# Editing a nanobody against a HicB family antitoxin

The surface covered by the starting nanobody (VHH) consists of one face of a helix and the proline-rich loops beside it. It belongs to a type II toxin-antitoxin system HicB family antitoxin from the Terrabacteria group, and the sequence shown may be a single domain. All structures and effects described here are computed, and none has been confirmed by experiment.

Target: MLTRDQYLKIPYVLVIESVPGPDGEWCRRASFPEVPGAVAEAESAIEAMDVAEERRVKIILDWLDAGIPVPVPRPPLES

Starting binder: QVQLQESGGGLVQPGGSLRLSCAASGRTDSINSSSWFRQAPGKEREFVAVAYLGSGRTFYADSVQGRFTVSRDDAKNTVYLQMNSLKPEDTAVYYCAILGTDGSGSSKFYWGQGTQVTVSS

Computed backbone of the complex, before any changes:
Amino acid sequence: MLTRDQYLKIPYVLVIESVPGPDGEWCRRASFPEVPGAVAEAESAIEAMDVAEERRVKIILDWLDAGIPVPVPRPPLES
Amino acid sequence: QVQLQESGGGLVQPGGSLRLSCAASGRTDSINSSSWFRQAPGKEREFVAVAYLGSGRTFYADSVQGRFTVSRDDAKNTVYLQMNSLKPEDTAVYYCAILGTDGSGSSKFYWGQGTQVTVSS
């Protein structure tokens, strides 16, 4: 069984994309697909990543506090 | 601002089946996970099952593994718990709990009022 600190350190996949913003300019979208809801959009990739990371942490802690299992990612495919 | 309504509880004989439903209404921008808990009289509330959005992954408490199945109908904003091979030990009030994220990116648990399941000869 993992500790709370160990759950927060799980190396979930982070996806960064460019998406159209509301004014037609490019925005950055950061997401952790393995942690549903850990998503953010911002003008910079760094800001989007920081907000998505904050949301990932909160969601994991909410699951842990409720006694809901935290999803553990599959190991990466190695060549 | 999310309201949850459980239904489908009742009295059933050992070995029987029930299907619980949890309908979500109100403002839900996204759902991170949908889960079921239960509480028998004089006991602490315990985890039963969870379904995660996106991946379709599920987990079950050991006591219900292989007998209960959680599923979702996203079009109806409804989560189900199919309970088969029911035992007297399954007698409890069953609660639906949803972790949801509102439009500001803040996540929060929402709990239903519960539905009684009684398994008795």

Numbering is sequential along each chain and follows no antibody scheme. Initially, binder S33, Y52 and L99 rest against target W63, while binder S35, F37, F47, V50, Y52 and F109 surround target I68. Binder S104 and S107, in CDR3, hydrogen-bond to the charged part of the target helix, at R55, K58 and D62.

Each candidate is made from, and compared with, the working design, meaning the best one so far. Edits always refer to binder residues.

## Y52R+L99I

Introducing Y52R+L99I into the binder greatly decreases its predicted affinity for the target. Y52, in CDR2, lies against target W63, I68 and P71 and hydrogen-bonds to the P69 backbone, while L99, in CDR3, contacts target D62 and W63. The candidate cannot be placed reliably. A charged arginine plausibly suits this nonpolar patch poorly, although the branching of isoleucine may also matter.

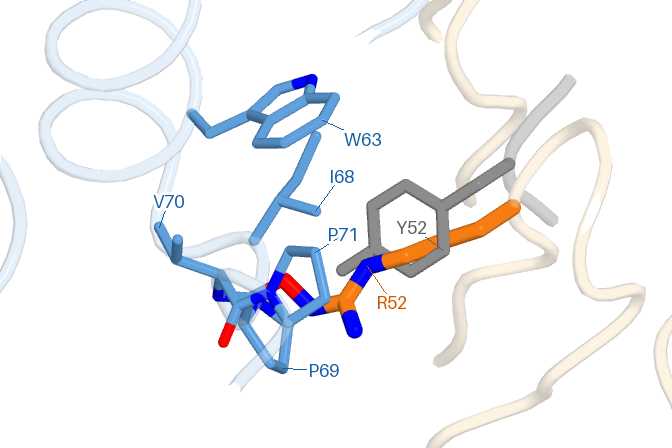
Y52R beside target W63, I68, P69 and P71, with the old side chain in gray, the new one in orange and target residues in blue. Dashes in these pictures mark polar contacts in a single prediction; a bond that most other predictions lack is treated as absent in the text.

## S35N+Y52M

All told, the S35N+Y52M variant is predicted to bind much more weakly. No dependable arrangement of the complex emerges. Methionine is hydrophobic but lacks the flat ring of tyrosine, and asparagine may crowd target I68, which the small S35 of CDR1 touches.

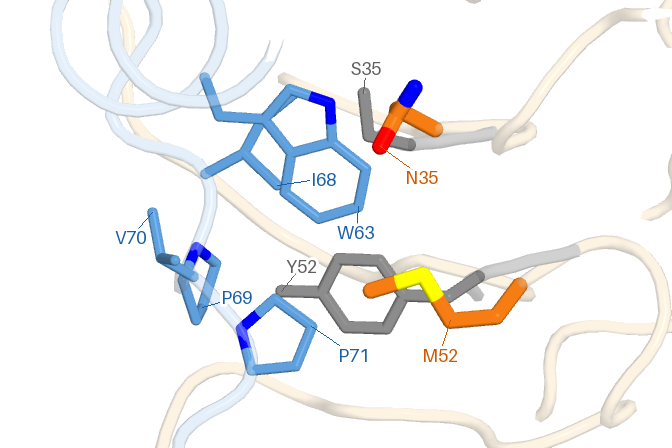
Y52M and S35N with target W63, I68, P69 and P71.

## G105M+S107R

The modelled outcome of G105M+S107R is a strongly destabilized complex, with the binder's position uncertain. In CDR3, G105 only grazes target R55, but S107 hydrogen-bonds to target K58 and D62. Arginine probably cannot reproduce that short-range geometry and brings positive charge toward K58. Replacing glycine may also restrict the loop.

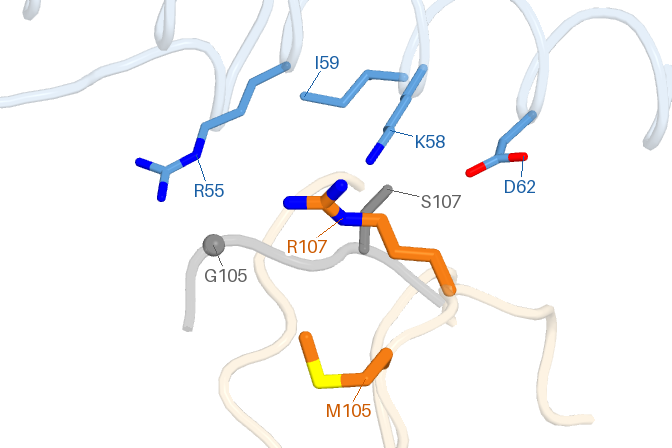
S107R and G105M with target R55, K58, I59 and D62.

## S35G+R57D

Introducing S35G+R57D sharply lowers the computed affinity. The edits remove the side chain touching target I68 and shorten the CDR2 arginine that lies along target P71. Lost packing at either site could be responsible, but no trustworthy model of the complex is available to tell.

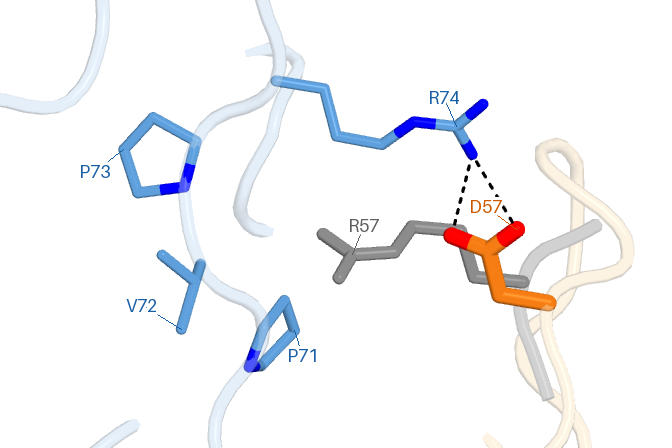
R57D beside target P71, V72, P73 and R74.

## Y52T+L53A

The Y52T+L53A variant is expected to bind far more weakly, and its placement is unresolved. Threonine is probably too short to span target W63, I68 and P71 as tyrosine does. L53, also in CDR2, has little contact to lose, merely brushing target P36.

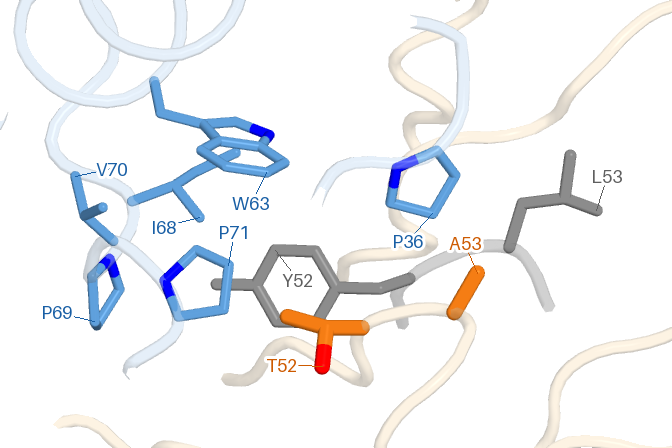
Y52T and L53A with target P36, W63, I68 and P71.

## S104D+F109R

In the prediction, S104D+F109R severely destabilizes the complex, leaving no credible binding orientation. S104 bonds to target R55 through its backbone, and F109, in CDR3, covers target D62, A66 and I68. Both edits add charge, and arginine may be ill suited to the nonpolar A66 and I68. The working design is still the starting sequence.

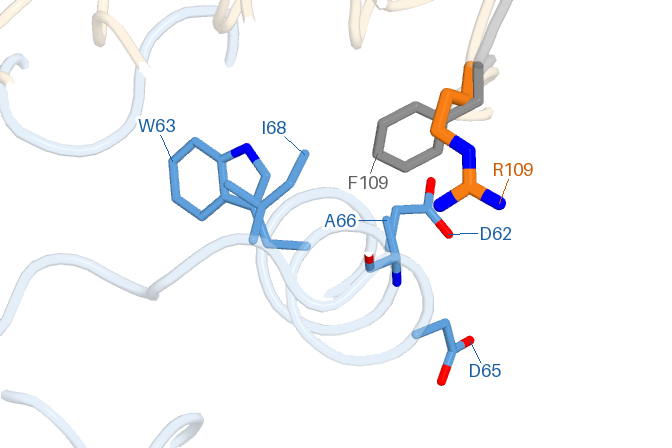
F109R beside target D62, W63, A66 and I68.

## L53A+S55T

Introducing L53A+S55T increases the predicted affinity. A53 settles against target P36, which leucine only skimmed, and T55 reaches faintly toward target P33 and E34, where serine had no lasting contact. The smaller residue at 53 may let CDR2 sit closer to this loop. Both edits enter the working design, and the presence of L53A suggests that Y52T caused the earlier loss.

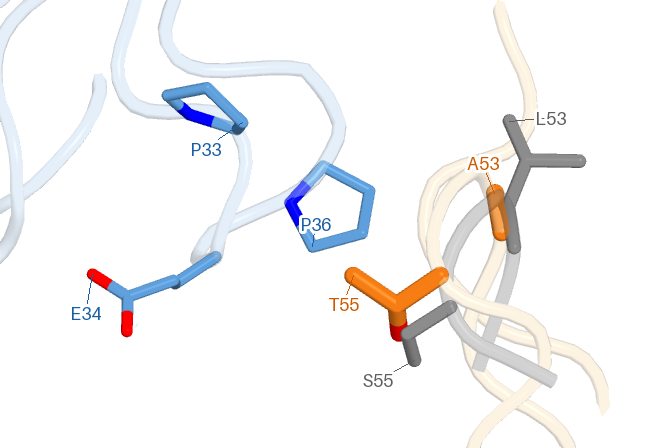
L53A and S55T with target P33, E34 and P36.

## F59D+F109G

Overall, the F59D+F109G variant is predicted to bind about as well as the working design. D59, in CDR2, keeps the contact that phenylalanine made with target P69. G109 gives up target D62, A66 and I68, while binder framework residue F37 gains target G67. Neither ring appears essential, but the edits are not retained.

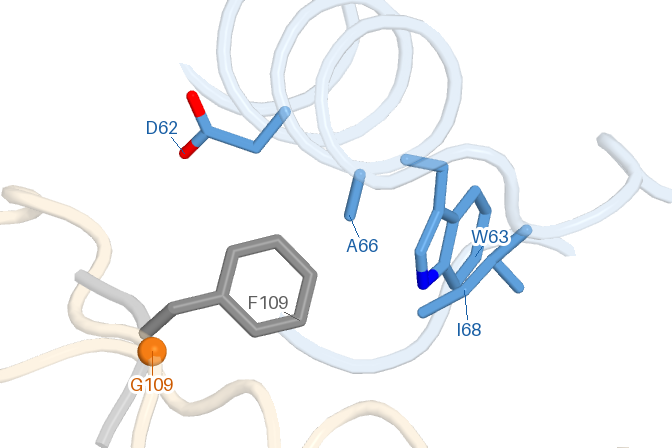
F109G beside target D62, W63, A66 and I68.

## R57D+S107D

The computed outcome of R57D+S107D is a less stable complex. In the working design, R57 hydrogen-bonds to the backbone of target V72, whereas D57 makes no sustained contact. D107 touches target I59 but forfeits the hydrogen bonds to K58 and D62. It also sits near the like-charged D62, which probably adds repulsion.

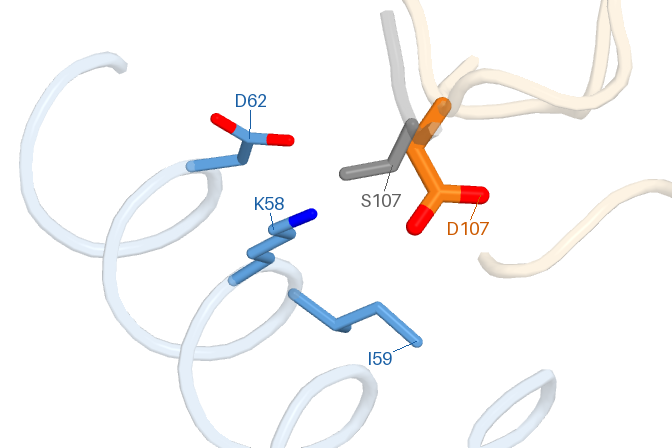
S107D beside target K58, I59 and D62.

## Y52V+F109M

Introducing Y52V+F109M decreases the modelled affinity. V52 contacts target P36 instead of W63, P71 and the P69 backbone, and M109 keeps target A66 and I68 but not D62. Binder N32 takes over packing against W63 from S33, and binder T101 gains target I59. Since even glycine was tolerated at 109, the missing ring at 52 is the likelier cause.

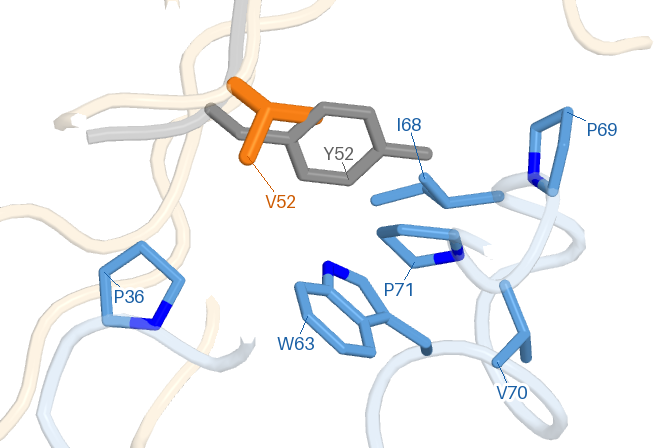
Y52V beside target P36, W63, P69 and P71.

## N32D+G56Y+T101Y

Taken together, N32D+G56Y+T101Y gives weaker predicted binding. In CDR1, D32 exchanges packing and a backbone hydrogen bond at target P36 for a bond to the G37 backbone and contact with I59. Y101, in CDR3, also bonds to and rests on G37, where threonine only grazed I59. Position 56 stays clear of the target, and binder A53 loses P36. The new bonds apparently do not compensate for leaving that proline.

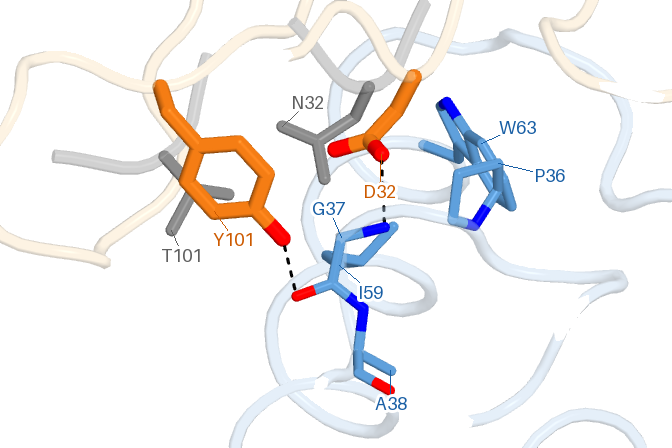
N32D and T101Y with target P36, G37 and I59.

## Y52F+S106D

Y52F+S106D is predicted to stabilize the complex. Phenylalanine cannot hydrogen-bond to the target P69 backbone, yet it keeps W63 and P71 and regains I68, which Y52 no longer contacts in the working design. This suggests that the ring matters more than the hydroxyl. Position 106, in CDR3, has no persistent target contact before or after, though an indirect contribution remains possible. Both edits are carried forward.

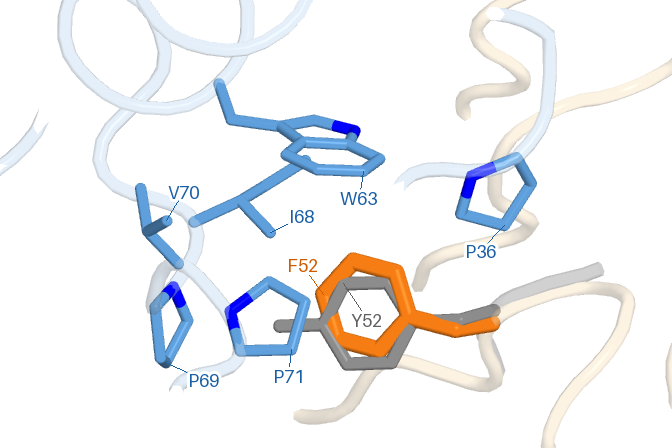
Y52F beside target W63, I68, P69 and P71.

## S33N+R57F

Introducing S33N+R57F greatly reduces the expected affinity. S33, in CDR1, both packs against and hydrogen-bonds to target W63, whereas N33 hardly reaches W63 or I68. F57 loses target P71 and the V72 backbone bond. Binder L99 shifts from target D62 to I59, and binder G105 gains a backbone bond to target R55. These adjustments seem insufficient to replace the lost anchors.

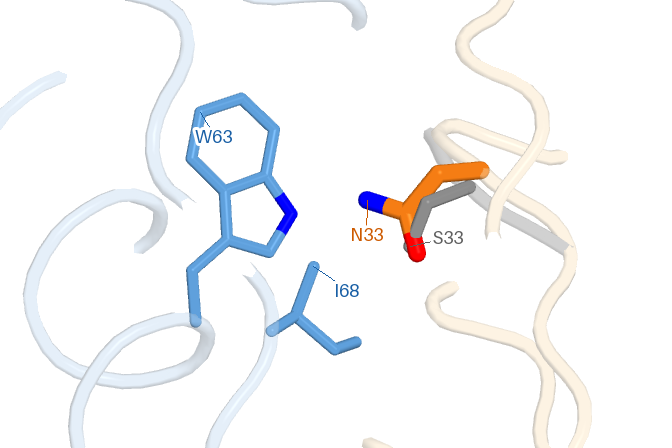
S33N beside target W63 and I68.

## N32L+F52Q+S107G

All told, the N32L+F52Q+S107G variant binds much more weakly in the model, without a well-defined complex. It alters the residue on target P36, replaces the ring on W63, I68 and P71 with a polar amide, and deletes the hydroxyl beside K58 and D62. Any of these could contribute.

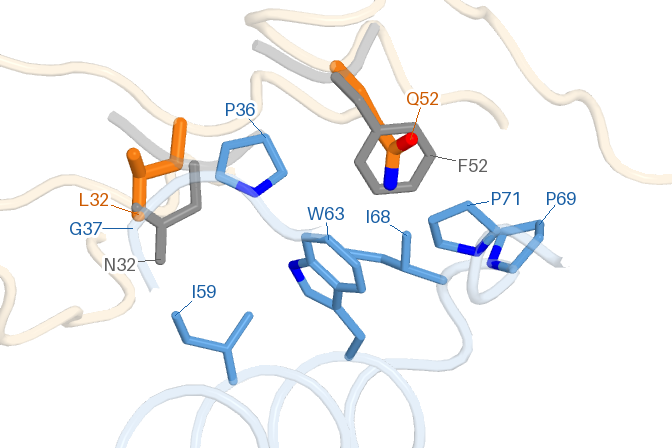
F52Q and N32L with target P36, W63, I68 and P71.

## S33D+S35A+R57L

The predicted outcome of S33D+S35A+R57L is a large loss of stability. D33 only brushes target P36 and W63, without the hydrogen bond of serine. L57 scarcely meets target P71, and its side chain cannot bond to V72. A35 sits more firmly on target I68, but binder L99 loses target D62. Again, the lost hydrogen bonds at 33 and 57 offer a likely explanation.

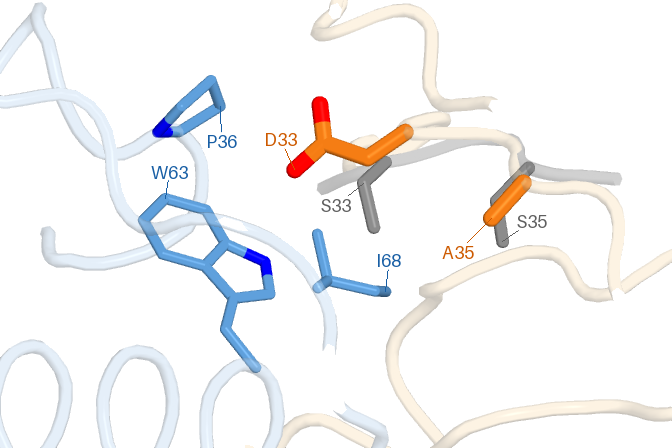
S33D and S35A with target P36, W63 and I68.

## G100A+G103R+F109L

Introducing G100A+G103R+F109L raises the predicted affinity. Positions 100 and 103 make no consistent target contact before or after, and L109 only grazes target A66 and I68, having lost D62. The contacts therefore do not explain the gain. Replacing glycines might stiffen CDR3, but this is conjecture. All three edits join the working design.

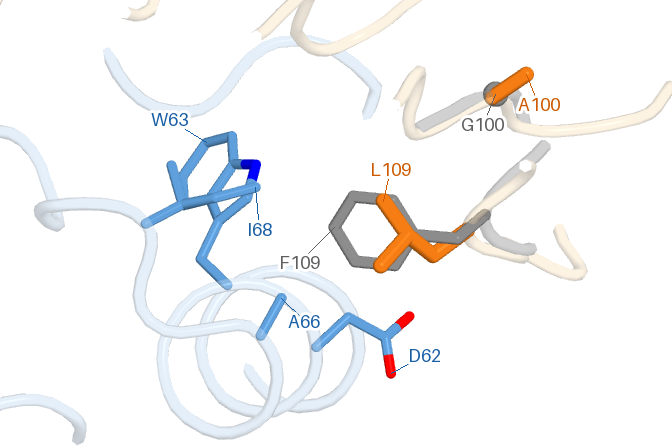
F109L and G100A with target D62, W63, A66 and I68.

## S33R+F59M

The S33R+F59M variant is computed to bind far more weakly and cannot be positioned with confidence. Arginine is probably too bulky for the site S33 occupies against target W63, and methionine replaces a ring resting on target P69 and P71. The earlier tolerance of aspartate at 59 makes S33R the stronger suspect.

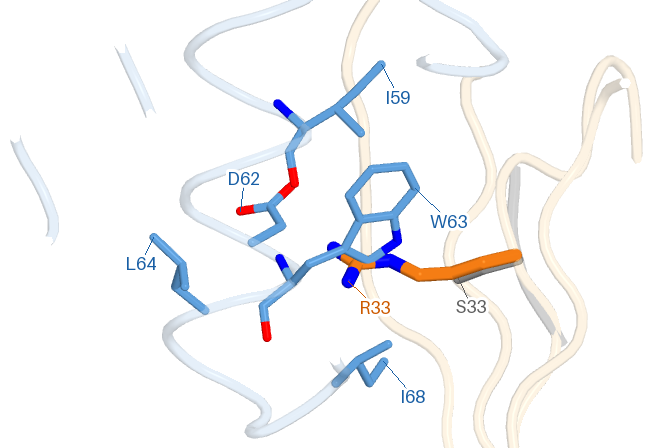
S33R, with the variant laid onto the earlier design's pose, beside target I59, D62, W63 and I68.

## The final design

The best design overall carries Y52F+L53A+S55T+G100A+G103R+S106D+F109L. Its predicted binding is far stronger than that of the starting nanobody, although the modelled interface is only moderately confident.

Final binder: QVQLQESGGGLVQPGGSLRLSCAASGRTDSINSSSWFRQAPGKEREFVAVAFAGTGRTFYADSVQGRFTVSRDDAKNTVYLQMNSLKPEDTAVYYCAILATDRSGDSKLYWGQGTQVTVSS

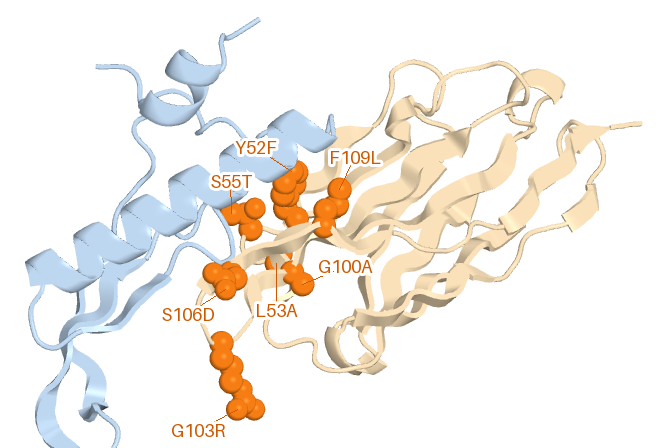
The final complex, with the target in pale blue, the binder in pale orange and side chains that differ from the start as orange spheres.

## What the target favors in a binder

The predictions favor nonpolar coverage of target W63, I68, P69 and P71, centred on an aromatic ring at binder position 52 and supported by binder S35, F37, F47, V50, F59 and L99. Around this core, they favor small hydroxyl side chains at binder 33, for target W63, and at 107, for target K58 and D62. A long hydrogen-bond donor at 57 suits the target V72 backbone. Binder N32 and a small residue at 53 hold target P36, while the binder backbone at 104 meets target R55.

Positions 59 and 109 appear more permissive, although arginine at 109 is suspect. The predictions disfavor a nonaromatic residue at 52, larger or charged replacements for S33 and S107, and the loss of R57. Because every edit was tested in combination, these preferences are inferences from recurring patterns.